Designing an antibody against a putative pre-16S rRNA nuclease

The target was a putative pre-16S rRNA nuclease from Burkholderiaceae. Its site covered two helical stretches and their adjoining loops, with charged and polar side chains interspersed with glycines and hydrophobic residues. The binder was an antibody Fv, with a heavy chain (HC) and a light chain (LC).

Target sequence: MSVAPEREATLLAFDYGEKRIGVAVGNSLTKSARPLVVVQNRNRDYRFAELGKLIGEWKPDALVVGLPMHPDGTPHAMTQQAKRFGNQLNGRFNLPVTWVDERYSSVEAEAGVRSGVARAELLDAEAACIILQQYFEESGLPR

Starting binder: VH: EVQLQQSGPELEKPGASVKISCKASGYDFLRFSINWVKQSNGKSLEWIGNIYPLNSKASYNQKFKGRATLTVDKSSSTAYMQLKSLTSEDSAVYYCARIGNDFDSFLYWGQGTTLTVSS VL: DIQMTQSPASLSASVGETVTITCRASKNVDKELAWYQQKQGKSPQLLVYNANSLEEGVPSRFSGSGSGTQFSLKINSLQPEDFGSYYCQHLYTKPWTFGGGTKLEIK

Computed backbone of the complex, before any changes:
């Protein structure tokens, strides 16, 4: 008897910044990811209201957050903020969050910018897409 | 302006179940998780679990998993906590609480519901 | 689970004194820590979030400090309305646990 097909799951991934939050969406079955949108990080009410709309629309099963680190593993200025952001996502939306350590990423962001993004503000969504692709690569390893 | 109004005191027997309500007003109920907290002997505070109303997903402190059930009624902006298989150790004041805007705290609290479980 | 150890369990002080309540986490919680005041017969009320941010409307004689595993709540120049119970809580990872509480009584 064949094993049942792997269950499809929708994920949202985030590139957290002080001014902007890049968002990507992906499919765990196909291991595909694409940039989705950039959310302005104006004030606390605004950013979580917009993120809530995305959660309601896409109904993700899990969330992924990029975790910037210095190459030697010491905390980056944004490391604590990205970790807090993931904790806020979990506490508010009650969805599992995985942080992806960005030190181990092979990043080719320039190709994404040239292929469909003309403004710097859309680079954050491409960065989130790369974070989600890295997540899929890491989660595809044997147990 | 934000208010959490809980149901009144409960008196129950061991082995019974109880369902406590928490009616929210003054904000968008769907956007904020509701947390439940037990206070024993007027002192000890324990987090029971939370629920996010929009997706109805709940999570639980392992201590209460299997005995506590968290639900919401979106149309009435009301959260519920059901506790089953009651013992005298369940006698306590139970609070619902809403998170702050950035989830930095439990900012708004209900008035509390006293549960007495007597033999 | 992250244990929160709060001390002292009770404290007697006079109006006008300065007191400090401490809270220790068994594991790093960064600055994801809140302080609550609970007066007898009432619900807890938020005083401090993110370890050192004062909630709107809380008197400036209250201050929070610390990060990682060591935290303090300081109350300068105690007023009659400050007597009651105080709790810390971490909001780092689930379960979000509370300290055992500190009862502040008038001497």
């Amino acid at each position: 008897m064949s094993v049942a097909p792997e269950r499809e799951a929708t994920l949202l991934a985030f590139d957290y910044g002080e001014k902007r939050i890049g968002v990507a969406v992906g499919n765990s079955l196909t291991k595909s990811a694409r940039p989705l949108v950039v959310v302005q990080n104006r004030n606390r009410d605004y950013r979580f209201a917009e993120l809530g709309k995305l959660i309601g629309e896409w109904k993700p099963d899990a969330l992924v957050v990029g975790l910037p680190m210095h190459p030697d593993g010491t905390p980056h200025a944004m490391t604590q903020q990205a970790k807090r952001f993931g904790n806020q996502l979990n506490g508010r939306f009650n969805l599992p969050v995985t942080w992806v350590d960005e030190r181990y990423s092979s990043v080719e962001a320039e190709a994404g910018v040239r292929s469909g993004v003309a403004r710097a503000e859309l680079l954050d969504a491409e960065a989130a897409c790369i974070i989600l692709q890295q997540y899929f690569e890491e989660s595809g390893l044997p147990r | 302006e934000v208010q959490l109004q809980q149901s009144g005191p409960e008196l129950e027997k061991p082995g019974a179940s109880v369902k406590i309500s928490c009616k929210a007003s003054g904000y968008d109920f769907l956007r904020f998780s509701i947390n439940w907290v037990k206070q024993s002997n007027g002192k000890s505070l324990e987090w029971i679990g939370n629920i996010y109303p929009l997706n109805s997903k709940a999570s639980y402190n392992q201590k209460f998993k299997g005995r506590a059930t968290l639900t919401v009624d979106k149309s009435s902006s009301t959260a519920y906590m059901q506790l089953k298989s009651l013992t005298s150790e369940d006698s306590a004041v139970y609070y619902c609480a809403r998170i702050g805007n950035d989830f930095d705290s439990f900012l708004y609290w209900g008035q509390g519901t006293t549960l007495t479980v007597s033999s | 689970d992250i244990q929160m150890t709060q001390s002292p369990a009770s404290l007697s002080a006079s109006v006008g004194e300065t007191v400090t309540i401490t809270c220790r986490a068994s594991k790093n919680v960064d600055k994801e820590l809140a302080w609550y005041q609970q007066k007898q017969g009432k619900s807890p009320q938020l005083l401090v979030y993110n370890a050192n941010s004062l909630e709107e409307g809380v008197p400036s004689r209250f201050s929070g400090s610390g990060s990682g595993t060591q935290f303090s709540l300081k109350i300068n120049s105690l007023q009659p309305e400050d007597f009651g119970s105080y709790y810390c809580q971490h909001l780092y990872t689930k379960p979000w646990t509370f300290g055992g509480g500190t009862k502040l009584e008038i001497k």

All structures and outcomes here were computed, and none was tested experimentally. Residues are numbered sequentially along each chain, not by an antibody scheme, and those without an HC or LC prefix belong to the target. Each round altered the reference, meaning the best design so far, and was compared with it.

Round 1 combined HC S33→W/Y52→I. HC S33, in CDR-H1, had hydrogen-bonded to the backbone of G91, and HC Y52, in CDR-H2, had rested against R92 and F93. The pair appeared to impair predicted binding severely, and no reliable complex emerged. Tryptophan may have been too large for a place so near the target backbone, or isoleucine a poor substitute for the flat ring, but the two effects could not be separated.

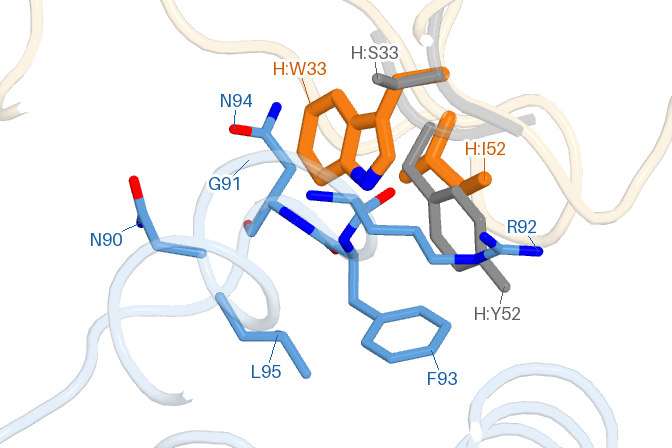
HC S33→W/Y52→I laid onto the reference pose near G91, R92 and F93, with old side chains gray, new ones orange and target residues blue. Throughout, dashed lines are the polar contacts of just the one model drawn; some don't hold up in repeat predictions, and the text doesn't count them.

Round 2 tried LC E32→R in CDR-L1, where the glutamate had lain against R84 and N87 and hydrogen-bonded to the latter. The prediction placed this variant far below the reference, without a dependable pose. The change put a positive charge next to the positive R84, so repulsion was a likely cause.

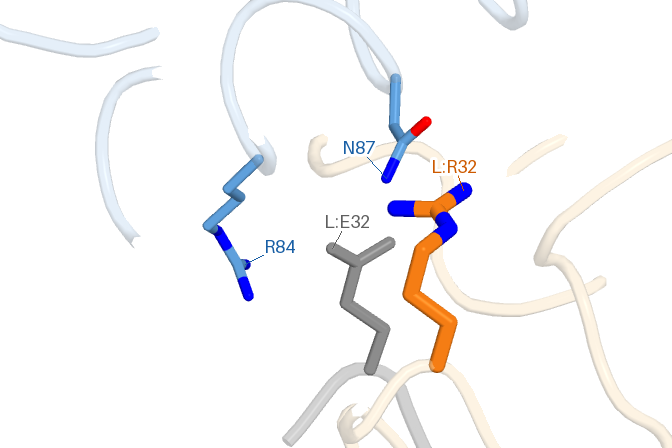
LC E32→R beside target R84 and N87.

Round 3 paired HC S59→Y/N101→Y. HC S59, in CDR-H2, had hydrogen-bonded to N94. HC N101, in CDR-H3, had touched R44 and D45, with hydrogen bonds to D45 and, through its backbone, to R92. The changes made predicted binding much weaker, and the binder could not be placed with confidence. Either bulky ring might have crowded a site previously filled by a small polar group.

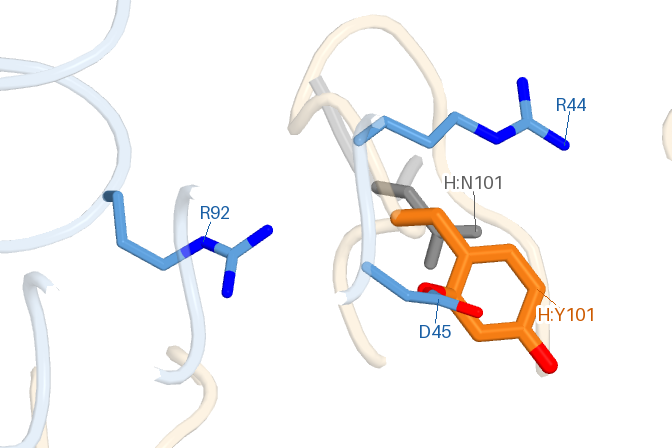
HC N101→Y near target R44, D45 and R92.

Round 4 made the single change HC S59→L, replacing the hydroxyl that had bonded to N94. With it, the predicted affinity fell sharply, again leaving no trustworthy pose. Leucine is larger than serine and its side chain cannot hydrogen-bond, and either property could have been responsible. Altering this position alone could thus produce a loss like that of round 3.

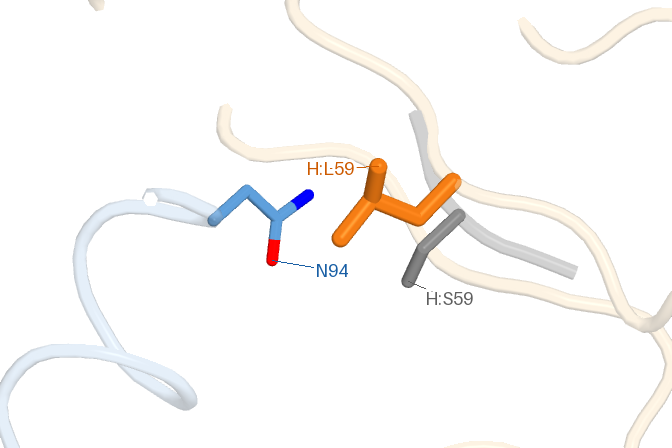
HC S59→L beside target N94.

Round 5 tested HC N50→L in CDR-H2, at another hydrogen-bond partner of N94. The change seemed to hurt computed binding. Leucine still pressed against N94, but the bond was gone, as were the contacts of HC N55 with the F93 backbone and HC K57 with L95. New contacts elsewhere, including LC N50 with R84, did not compensate. The amide of N94 apparently needed a polar partner more than a hydrophobic neighbor.

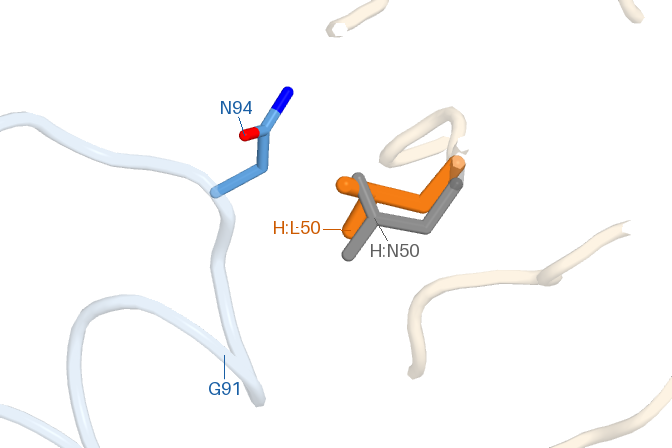
HC N50→L near target G91 and N94.

In round 6 the binder was altered by LC E32→L, removing the carboxylate beside R84 and N87. Its predicted grip stayed about as it was. Leucine settled against R84 and Q88, and HC D104 gained a salt bridge to R92, while HC R31, HC F32 and HC S33 lost contacts with R92 or G91. Gains and losses may have balanced. Evidently this position tolerated a neutral side chain far better than arginine.

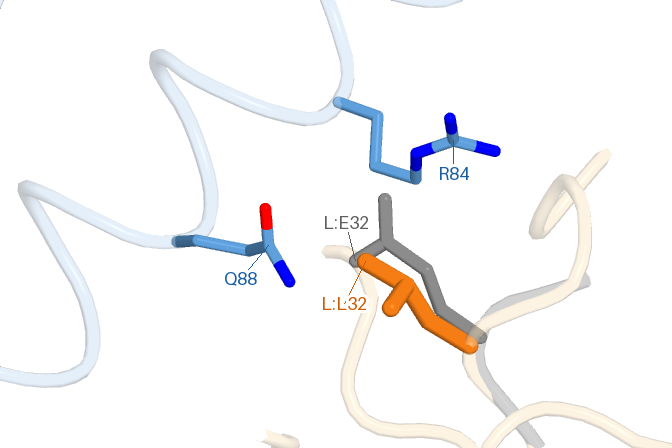
LC E32→L beside target R84 and Q88, with the old binder laid onto the new pose.

Round 7 introduced LC D30→L/E32→D, both in CDR-L1. LC D30 had leaned on Q80, and LC E32 on R84 and N87. The pair appeared to improve predicted binding and became the reference. The leucine kept the Q80 contact, and the aspartate exchanged the N87 hydrogen bond for a salt bridge with R84. Hydrogen bonds also formed from HC R31 and HC N50 to the backbones of G52 and G91, respectively, and from LC N50 to R84. The shorter acid may have met R84 at a better distance, although neither change was tested alone.

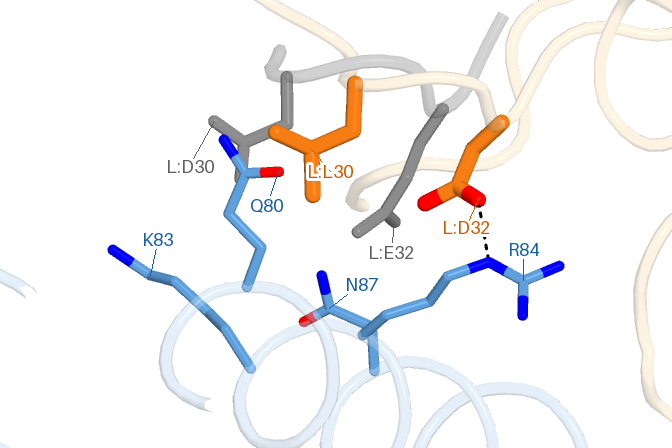
LC D30→L/E32→D near target Q80, K83, R84 and N87.

Round 8 tried HC N50→I, at an asparagine now hydrogen-bonded to both N94 and the G91 backbone. The computed result fell below the reference. Isoleucine made no lasting contact with the target, the binder shifted, and HC R31 and HC F32 lost their hold on R92. Together with round 5, this suggested that the asparagine's hydrogen bonds helped position the binder in a way that similarly sized hydrocarbons could not.

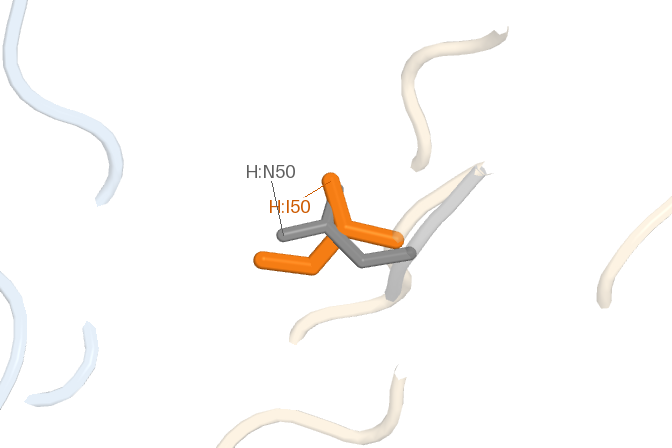
HC N50→I with the old binder laid onto the new pose and no target residue close enough to draw.

Round 9 reversed a charge in CDR-H3 with HC D102→R. The aspartate had touched R44 and F48, formed a salt bridge with R47, and bonded through its backbone to Q88. The change made predicted binding little different. Arginine retained only the R44 contact. HC F103 reached F48 and LC L30 reached R84, while HC S33 and HC I99 let go of R92. The R47 salt bridge therefore looked dispensable.

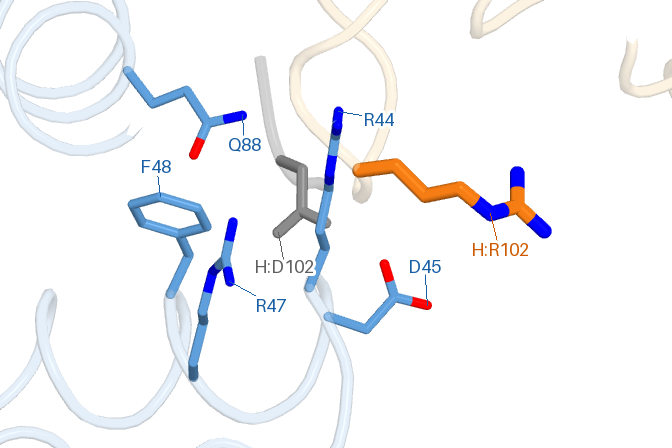
HC D102→R among target R44, D45, R47, F48 and Q88.

Round 10 combined LC Y49→R/K94→G. LC Y49, a framework residue, had lain against R44 and hydrogen-bonded to it. LC K94, in CDR-L3, had bonded to N94 and the N90 backbone. With these changes the predicted affinity dropped steeply, and no convincing complex was found. Arginine could have repelled R44, while glycine removed a polar side chain and may have loosened the loop. The share of each remained unknown.

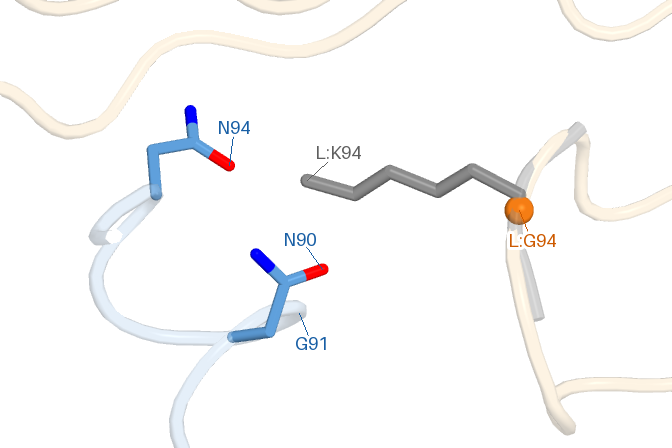
LC K94→G laid onto the reference pose near target N90, G91 and N94.

Round 11 tested HC Y52→R, replacing the ring that rested on F93. The change seemed to hurt badly in the prediction, which gave no secure pose. A flexible, charged side chain was probably a poor match for phenylalanine, particularly with R92 nearby. Since the isoleucine of round 1 had also been part of a large loss, the aromatic ring itself may have mattered.

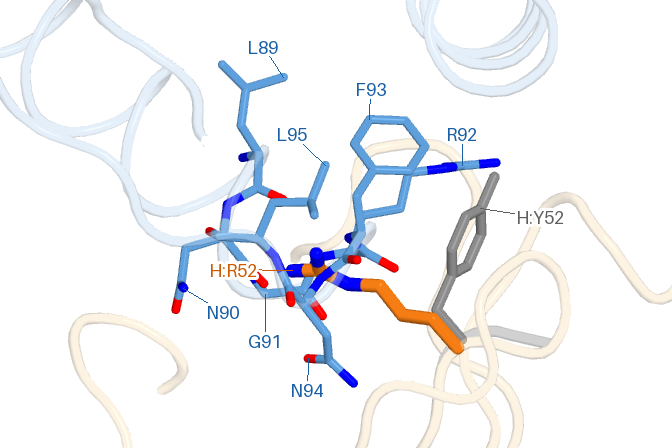
HC Y52→R laid onto the reference pose near target R92, F93 and N94.

In round 12 the binder was altered by HC S59→R, at the serine bonded to N94. Its modelled grip was greatly loosened, and its placement became uncertain. Arginine can donate hydrogen bonds, so polarity alone was not enough. Tyrosine, leucine and arginine all exceed serine in size, making limited room the simplest explanation for the results at this position.

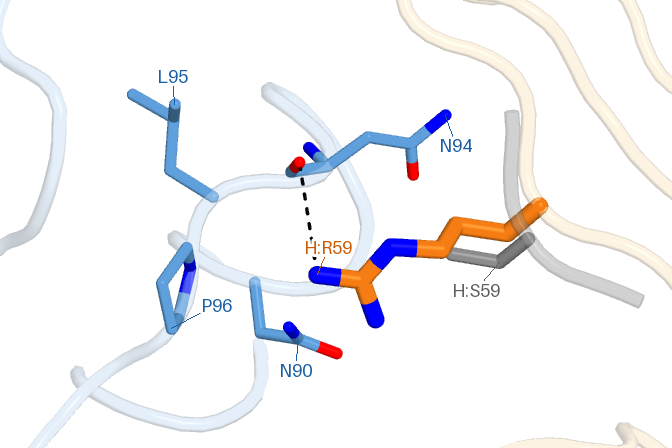
HC S59→R near target N90, N94, L95 and P96.

Round 13 made HC L54→Y in CDR-H2, where leucine had only grazed G52 and G56. The change appeared to impair predicted binding. Tyrosine lay against G56 and hydrogen-bonded to its backbone and to K59, but HC R31 and HC S33 lost their bonds to the backbones of G52 and R92. The larger ring may have gained contacts at the edge by displacing the neighboring CDR-H1 loop.

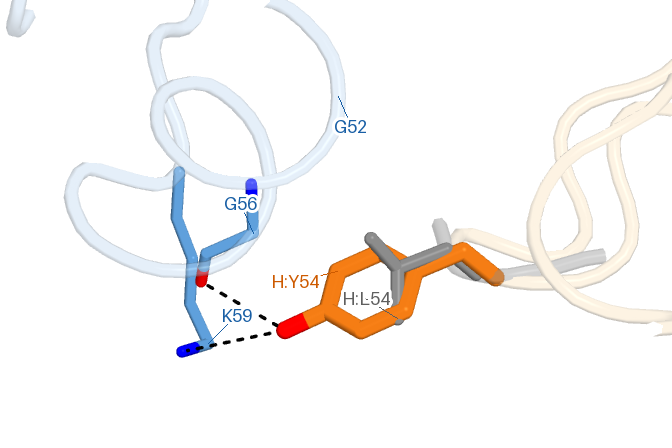
HC L54→Y near target G52, G56 and K59.

Round 14 tried HC D102→K, at the aspartate that had contacted R44, R47, F48 and Q88. The prediction placed it above the reference, which it replaced. Lysine lay against D45, new salt bridges joined HC R31 to D45 and HC D104 to R92, and LC L30 reached R84. HC R31 gave up its bonds to G52 and R92, and HC F32 left R92. Because arginine had brought no gain here, positive charge alone could not explain the result. Lysine's slimmer tip may have allowed the surrounding charges to pair more favorably.

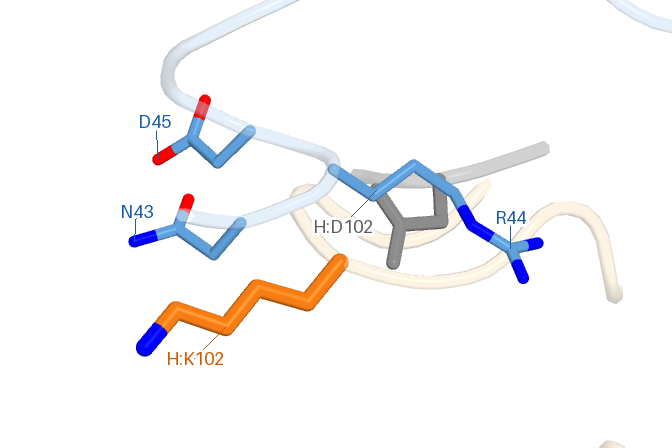
HC D102→K near target N43, R44 and D45, with the old binder laid onto the new pose.

Round 15 tested HC N55→L in CDR-H2, replacing an amide bonded to the F93 backbone. The change made computed binding roughly no different, and the reference stood. Leucine nestled against I55, K59 and L95, while HC K102 lost touch with D45. Hydrophobic packing apparently made up for the missing hydrogen bond, in contrast to the results at HC N50.

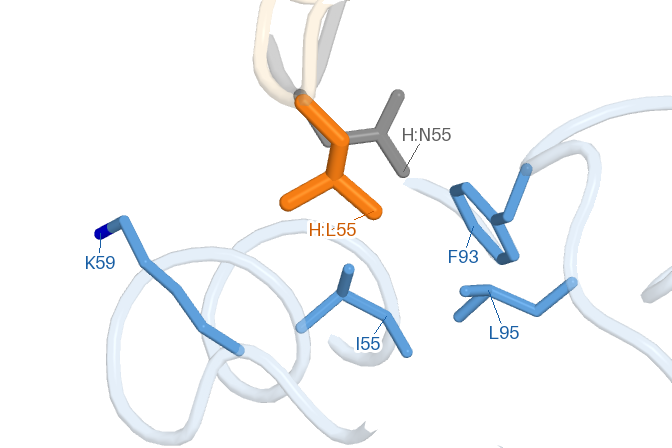
HC N55→L among target I55, K59, F93 and L95.

Round 16 paired HC N101→K/F103→G in CDR-H3. HC N101 had rested on D45, and HC F103 had merely brushed R44 and R92. With both changes, the predicted affinity stayed about where it was. The new lysine kept the D45 contact, and the glycine remained marginal. HC K102 left D45 and bonded to R44 through its backbone. The phenyl ring seemed to contribute little in this pose, although opposing effects of the two changes could have cancelled.

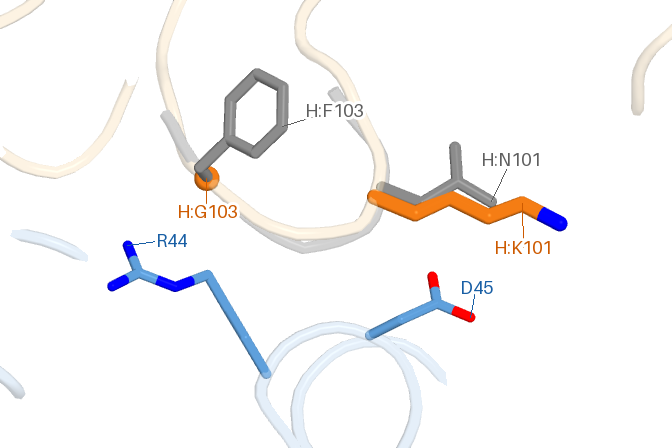
HC N101→K/F103→G near target R44 and D45.

Round 17 combined HC D104→S/LC D32→G. HC D104, in CDR-H3, had formed salt bridges with R44 and R92, and LC D32 with R84. The changes seemed to hurt predicted binding greatly, leaving no credible pose. Removing both acids probably deprived these arginines of their countercharges. Neither loss was isolated, and round 6 had shown that an earlier design could manage with leucine in place of the LC acid.

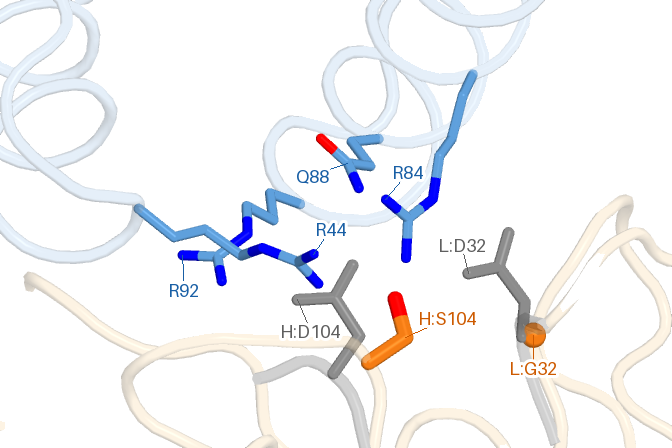
HC D104→S/LC D32→G laid onto the reference pose near target R44, R84, Q88 and R92.

The best design overall came from round 14 and carried LC D30→L/E32→D together with HC D102→K. It was predicted to bind far better than the starting antibody, with a confidently modelled interface.

Final binder: VH: EVQLQQSGPELEKPGASVKISCKASGYDFLRFSINWVKQSNGKSLEWIGNIYPLNSKASYNQKFKGRATLTVDKSSSTAYMQLKSLTSEDSAVYYCARIGNKFDSFLYWGQGTTLTVSS VL: DIQMTQSPASLSASVGETVTITCRASKNVLKDLAWYQQKQGKSPQLLVYNANSLEEGVPSRFSGSGSGTQFSLKINSLQPEDFGSYYCQHLYTKPWTFGGGTKLEIK

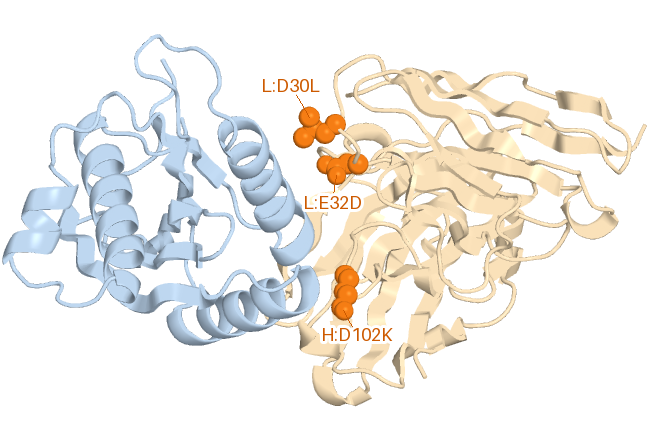
The whole final complex, with the target pale blue, the binder pale orange and side chains that differ from the start shown as orange spheres.

The predictions favored a binder that read the target's N90 to L95 stretch with closely fitting side chains. Around N94, that meant a small serine at HC 59 and a hydrogen-bonding asparagine at HC 50, supported by HC K57 and LC K94. Tyrosine at HC 52 covered F93, HC S33 bonded to the R92 backbone, and LC W96 lay on G91.

Around this center, the predictions favored complementary charges: aspartate at HC 104 for R44 and R92, aspartate at LC 32 for R84 with leucine at LC 30 alongside, and HC R31 and a lysine at HC 102 toward D45. HC 55 accepted either a polar or a hydrophobic residue, and HC 101 and HC 103 tolerated a joint change. The predictions disfavored bulk at HC 59, aliphatic replacements at HC 50, arginine at HC 52 or LC 32, tyrosine at HC 54, and removing the acids at HC 104 and LC 32 together.